User: The target is sporulation protein YabP from an Oscillospiraceae bacterium.

Target sequence: MDGGVFMQNNSIAAPQNIVMENRKNLRVSGVKDIDSFTETRIVLSTIMGELVIRGEDLHVTALDAETGDFSMTGNISSCVYSRKSVMDGPIKKLFR

Starting nanobody, numbered sequentially: EVQLVESGGGLVQAGGSLRLSCVASGIDLKNGETAWYRQPPGNERDWVATIVVSRTRYADSVKGRFTVSRDNAKNTLYLQMNSLEPEDTATYYCWDYAHKIWGQGTLVTVSS

Backbone model:
């Protein structure tokens, strides 16, 4: 850290944190809801958009509805913000 | 200190209903993923149903007949079993994924 208190880092630019340990444990802040879950796919609605987690043996350990703190376990293969389709007229016309 | 205790099992005729309970102590069920499993005689434990927050999932063999629910005030997980079939005969266990703990099980016997 650049000499400040550790809690004073640049949280304004990224209020959400994602922490993955050993591809086995994942913690995510700013989670609004679990949109779907299976042992191979968990979809989260978050303050920074939809987050899709894929893997095997996936299980939710906690979602605290008051704090938005989410945690899970499993064999994690990916953790990706999904890209929602954005209807840009010029771009869509180019790919007709 | 963490304990899950199942109850509500018994003998029931085919077509009947039972409601199982799983009372948790030392943990709070409302925020986590908890599940029902069952072990038929001479077989391995099979997944039955899962609840996480308000979302539920069911094994294909029990969809439309079983309903999992949770009473947060009583810290209790329920399994409502309707239209029971002899193939539903098993010892039913609750499981907490966060703490990796099983209950002791409750026996359900469905007679034809």
């Amino acid at each position: 850290m650049d000499g400040g208190v550790f809690m004073q880092n640049n949280s304004i630019a990224a209020p959400q944190n994602i922490v993955m340990e050993n591809r086995k444990n994942l913690r995510v802040s700013g989670v609004k809801d679990i949109d779907s879950f299976t042992e191979t796919r968990i979809v989260l609605s978050t303050i920074m958009g939809e987050l899709v987690i894929r893997g095997e043996d996936l299980h939710v350990t906690a979602l605290d509805a008051e704090t938005g703190d989410f945690s899970m376990t499993g064999n994690i293969s990916s953790c990706v913000y999904s890209r929602k389709s954005v209807m840009d007229g010029p771009i869509k016309k180019l790919f007709r | 200190e963490v304990q899950l205790v199942e109850s509500g099992g018994g003998l029931v005729q085919a077509g009947g209903s039972l409601r199982l309970s799983c009372v948790a102590s030392g943990i709070d069920l409302k925020n986590g993923e908890t599940a029902w499993y069952r072990q038929p005689p001479g077989n391995e434990r099979d997944w039955v149903a899962t609840i996480v927050v308000s979302r539920t999932r069911y094994a294909d063999s029990v969809k439309g007949r079983f309903t999992v629910s949770r009473d947060n005030a009583k810290n209790t997980l329920y399994l409502q079993m309707n239209s029971l079939e002899p193939e539903d005969t098993a010892t039913y266990y609750c499981w907490d994924y966060a703490h990796k703990i099983w209950g002791q099980g409750t026996l359900v016997t469905v007679s034809s």

Expert: Every structure and binding effect described here is computed rather than measured.

User: Is predicted binding up, down or flat after E33L/Y97M?

Expert: Far down. In the parent, Glu33 of CDR1 hydrogen-bonds to the target's His59 and Val60 backbone, while Tyr97 of CDR3 rests against His59. The variant has no reliable pose, and the two substitutions share the blame.

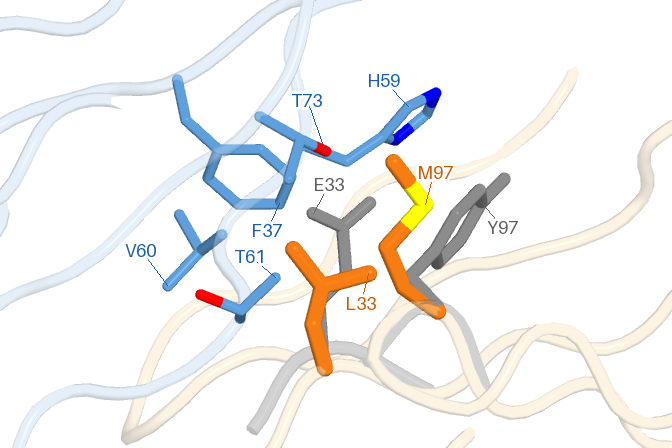
E33L/Y97M overlaid on the parent's pose near target His59 and Val60, with old side chains gray, new ones orange and target residues blue. Here and below, any dashes link polar atoms that lie close in one sampled model; the discussion ignores those that don't recur across predictions.

User: Is R57Q predicted to be beneficial, detrimental or neutral?

Expert: Detrimental. Arg57 in CDR2 hydrogen-bonds to the backbone of target Phe37 and lies against Phe37 and Thr38. With glutamine, the binder finds no convincing placement, perhaps because the shorter, uncharged side chain cannot supply both contacts.

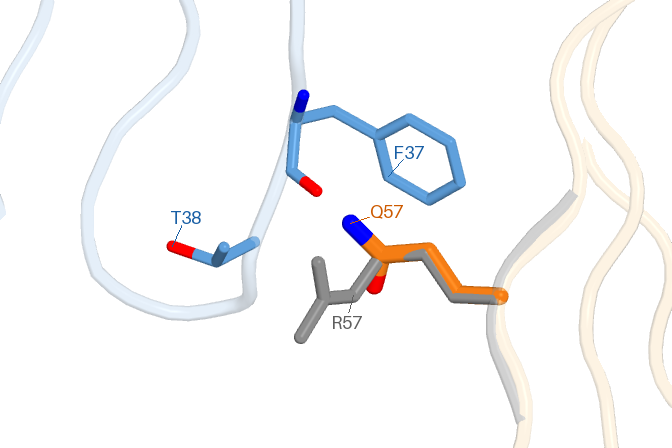
R57Q overlaid on the parent's pose beside target Phe37 and Thr38.

User: Would swapping the parent for the E33M variant improve our hit?

Expert: No, it is a large predicted setback. Methionine cannot reproduce glutamate's hydrogen bonds, and no trustworthy complex emerges. A sizeable nonpolar side chain may fit poorly against the target's His59 and Val60.

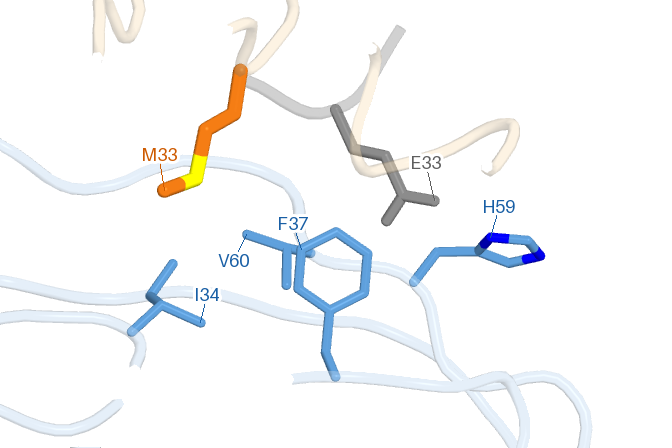
E33M near target Phe37, His59 and Val60.

User: With E33G/R55K, does the binder become less sticky?

Expert: No, it is predicted to become stickier, and this variant becomes the parent. Gly33 trades glutamate's contacts for a backbone-to-backbone hydrogen bond with target Thr61. In CDR2, Arg55 bonded to the backbone of target Ile34 and Asp35, whereas Lys55 forms a salt bridge with Asp33. The binder's Asn31 also gains contact with Asp64, and Tyr97 with Thr61.

Removing a side chain may let the binder's backbone approach the target strand, though this round cannot divide the credit.

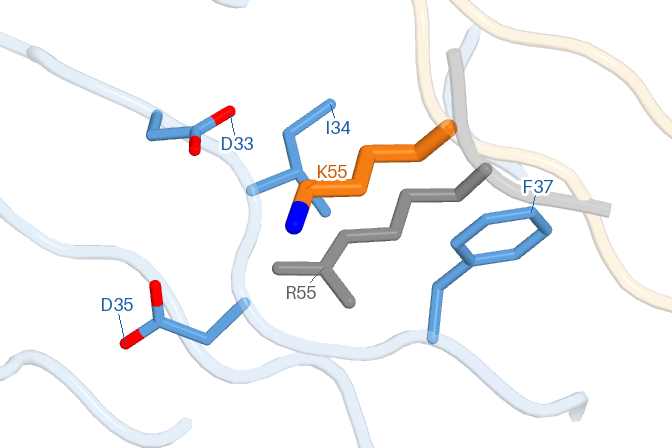
R55K beside target Asp33, Ile34, Asp35 and Phe37.

User: Does V53R/K55R make this a weaker binder?

Expert: Yes, much weaker in the prediction. The parent's Val53, in CDR2, touches target Leu63, and Lys55 pairs with Asp33. Two bulky, positive arginines may crowd this region, but with no dependable pose, the cause is uncertain.

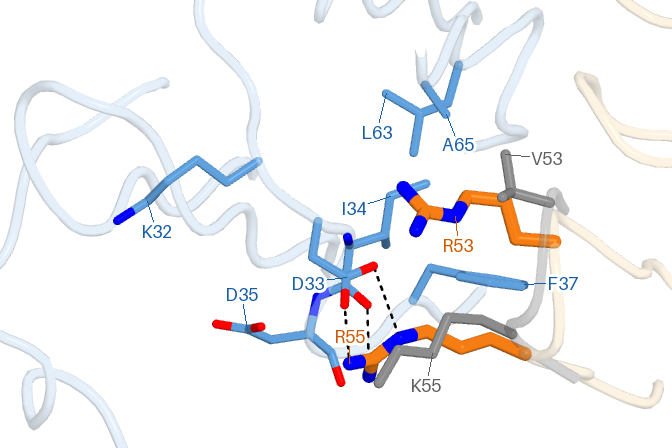
V53R/K55R near target Asp33, Asp35 and Leu63.

User: After R57M, is modelled binding up, down or flat?

Expert: Sharply down. Methionine is long and flexible but cannot donate arginine's hydrogen bond to the target's Phe37 backbone. No credible pose results, suggesting that a greasy chain alone is insufficient here.

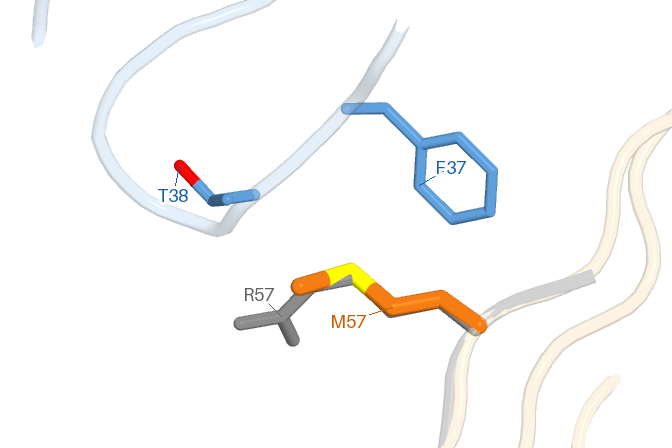
R57M overlaid on the parent's pose next to target Phe37 and Thr38.

User: Which label fits N31G/G33W: beneficial, detrimental or neutral?

Expert: Strongly detrimental, as computed. Asn31 in CDR1 pairs its backbone with target Leu63 and touches Leu63 and Asp64, while Gly33 pairs with Thr61. The variant has no clear binding position. Tryptophan could obstruct that close approach, and glycine at 31 could loosen the loop.

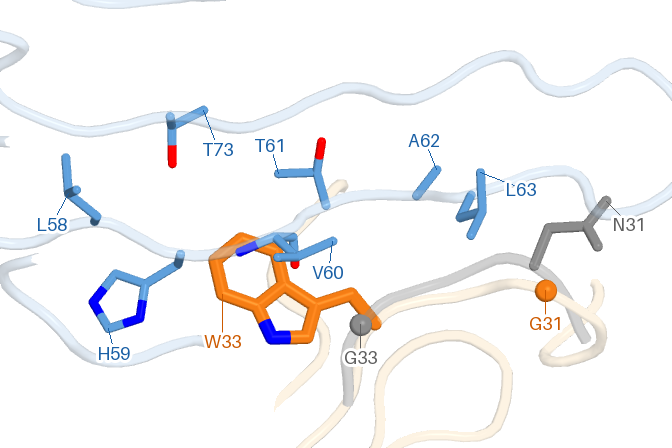
N31G/G33W overlaid on the parent's pose along target His59 to Leu63.

User: Would the N31L/A98S variant be an improvement on the parent?

Expert: No, a major predicted setback. Leucine replaces a polar amide beside the target's acidic Asp64, and serine adds a hydroxyl where Ala98 of CDR3 meets Thr61. Either could be a mismatch, but the pose is too uncertain to tell.

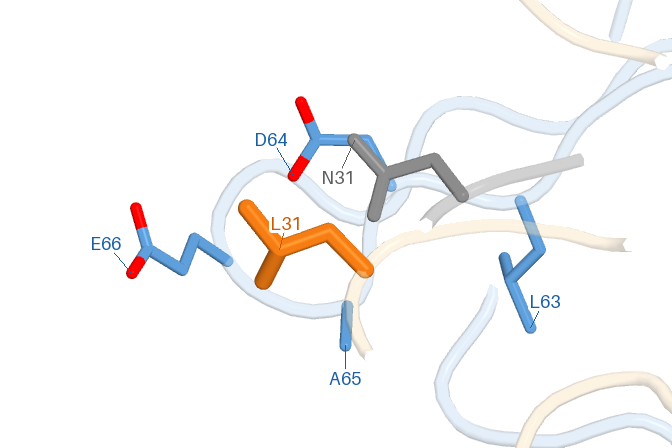
N31L beside target Leu63, Asp64 and Ala65.

User: Does G32S/Y97W leave the binder less sticky?

Expert: No, it is expected to be far stickier, and both substitutions carry forward. Ser32 in CDR1, like the glycine before it, only grazes target Thr61 and Ala62. Trp97 keeps tyrosine's partners, His59 and Thr61, while Ala98 loses touch with Thr61.

The contacts do not explain so large a gain. The broader ring may cover the strand better, or serine may steady the loop.

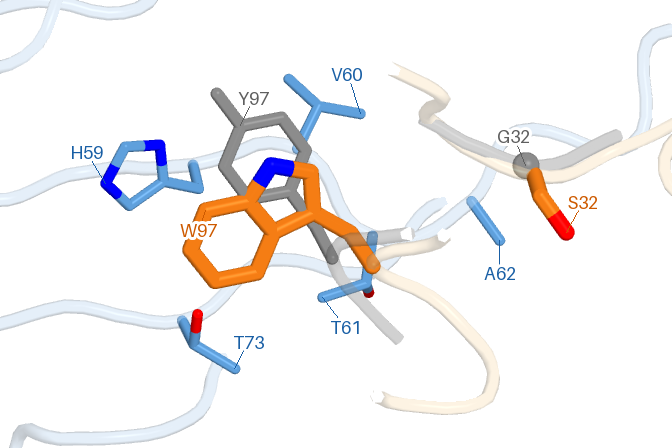
G32S/Y97W near target His59, Thr61 and Ala62.

User: Does G33E weaken the binder?

Expert: Yes, predicted binding is far weaker. Glutamate regains its hydrogen bonds to target His59 and Val60, Trp97 bonds to His59, and Ala98 touches Thr61 again. However, position 33 loses its backbone bond to Thr61, and Asn31 leaves Asp64. Lys55 gives up both its Asp33 salt bridge and a bond to the Ile34 backbone, resting against Asp35 instead.

This substitution isolates glycine's advantage over glutamate. A side chain here appears to shift the whole interface, at a cost its own hydrogen bonds cannot repay.

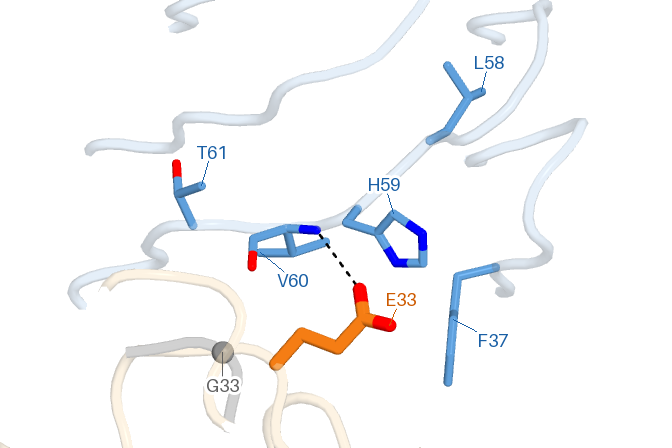
G33E beside target His59, Val60 and Thr61.

User: Up, down or flat for predicted binding with V53F?

Expert: Down by a wide margin. Phenylalanine keeps valine's contact with target Leu63 and reaches Ala65, while the binder's Val52 loses Phe37. The contacts leave the drop largely unexplained, though a rigid ring may be awkward here.

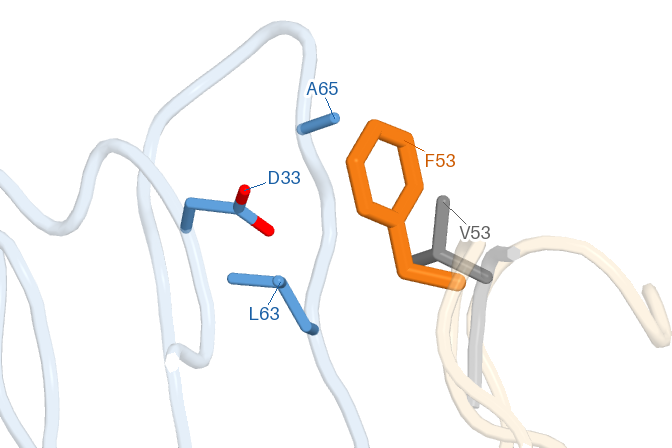
V53F near target Asp33, Leu63 and Ala65.

User: Is G33L/K55L beneficial, detrimental or neutral?

Expert: Highly detrimental in the model. Leucine at 33 adds bulk where the backbone meets target Thr61, and leucine at 55 can form neither the Asp33 salt bridge nor the bond to Ile34. Either could account for the lack of a reliable pose.

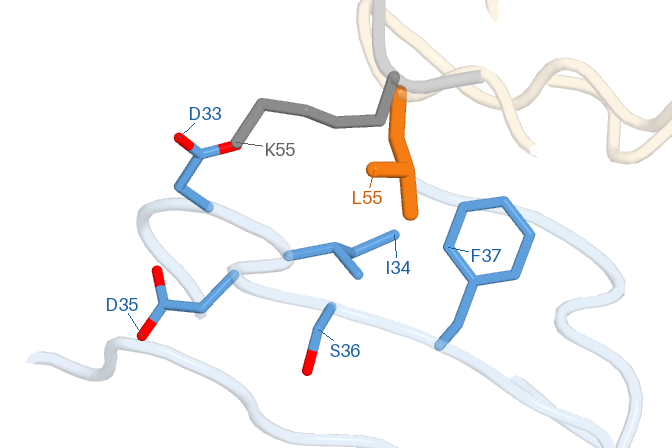
K55L overlaid on the parent's pose near target Asp33, Ile34 and Phe37.

User: Would replacing the parent with N31R/G33P improve our hit?

Expert: No, the prediction is a severe setback. Both positions make backbone hydrogen bonds in the parent, to target Leu63 and Thr61, and the variant has no settled placement. Proline lacks a backbone NH and restricts the loop's shape, so it is a plausible culprit, but arginine may contribute.

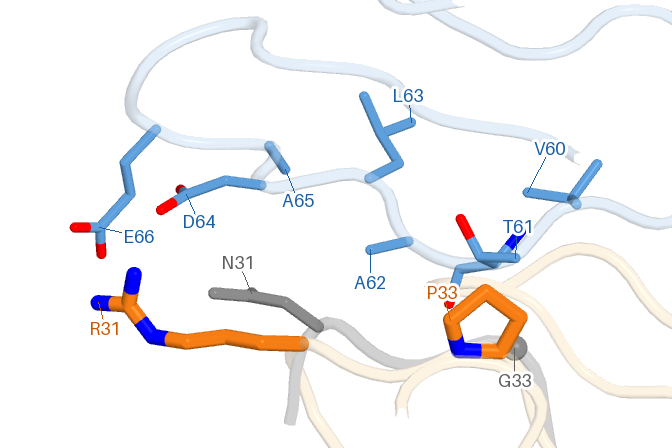
N31R/G33P overlaid on the parent's pose along target Val60 to Glu66.

User: Is the binder less sticky with R57L/K100R?

Expert: Yes, much less sticky by prediction. Leu57 still lies against target Phe37 and Thr38 but loses the hydrogen bond to the backbone. Position 100 in CDR3 merely brushes Thr73 with either side chain, so the lost bond is the likelier cause.

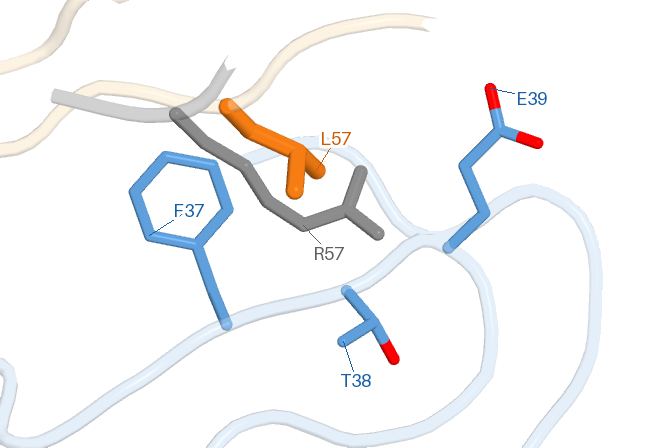
R57L beside target Phe37, Thr38 and Glu39.

User: Does S32N/R57I make it a weaker binder?

Expert: Yes, far weaker as modelled. Asn32 stays at the fringe of target Thr61 and Ala62. Ile57 keeps contact with Phe37 but loses Thr38 and the hydrogen bond. That fits the other replacements of Arg57, although an effect from position 32 cannot be excluded.

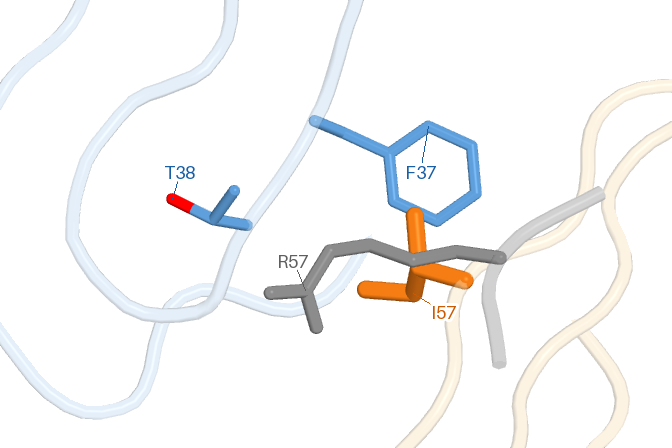
R57I next to target Phe37 and Thr38.

User: Is binding up, down or flat after V53Q?

Expert: Up in the prediction, so Gln53 is kept. It retains contact with target Leu63, reaches Ala65 and adds a hydrogen bond to the Leu63 backbone. Val52 loses Phe37, just as it did with phenylalanine at 53. Since both variants reach Ala65, the flexible amide and its new bond probably make the difference.

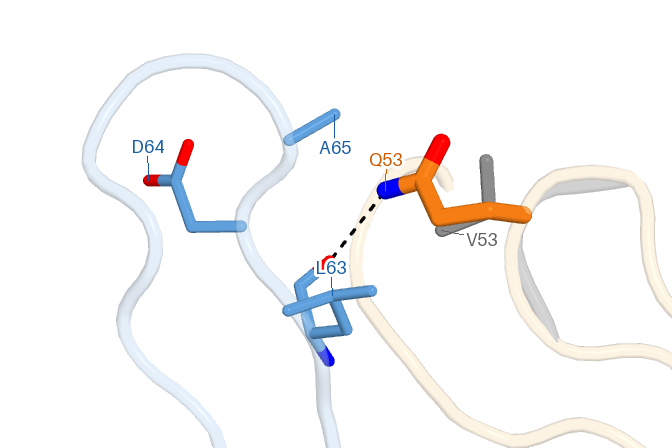
V53Q beside target Leu63, Asp64 and Ala65.

User: Which design is best overall, and what does this target want?

Expert: The best carries G32S/E33G/V53Q/R55K/Y97W. It has a confidently modelled interface and is predicted to bind far better than the starting nanobody.

Final sequence: EVQLVESGGGLVQAGGSLRLSCVASGIDLKNSGTAWYRQPPGNERDWVATIVQSKTRYADSVKGRFTVSRDNAKNTLYLQMNSLEPEDTATYYCWDWAHKIWGQGTLVTVSS

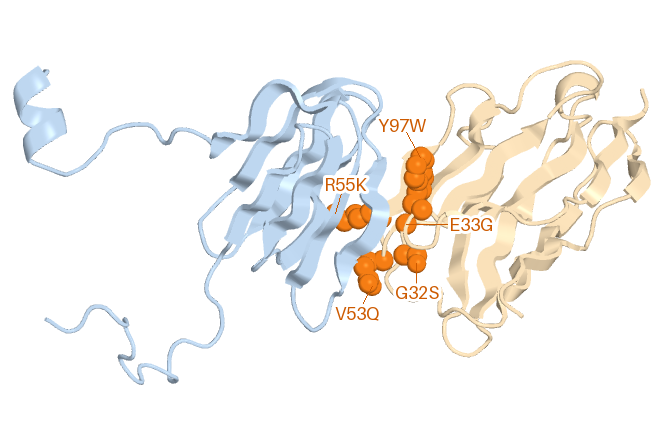
The final complex, with the target pale blue, the binder pale orange and side chains that differ from the start as orange spheres.

The predictions favor a binder that hydrogen-bonds to the target's exposed backbone. In CDR1, they favor Asn31, which bonds to Leu63 and Asp64, and Gly33, which leaves room to pair with Thr61. In CDR2, they favor long polar side chains: Gln53 for the Leu63 backbone, Lys55 for Asp33 and the Ile34 backbone, and Arg57 for the Phe37 backbone.

Close packing completes the interface, with the binder's Thr50 on Phe37, Val52 on Ile34 and Val60, and the aromatic Trp97 on His59 and Thr61. Trp97 and Ser32 are supported only as a pair, and Asn31 and Lys55 are never varied alone.

The predictions argue against larger residues at binder position 33, phenylalanine at 53, and shorter or nonpolar replacements for Arg57.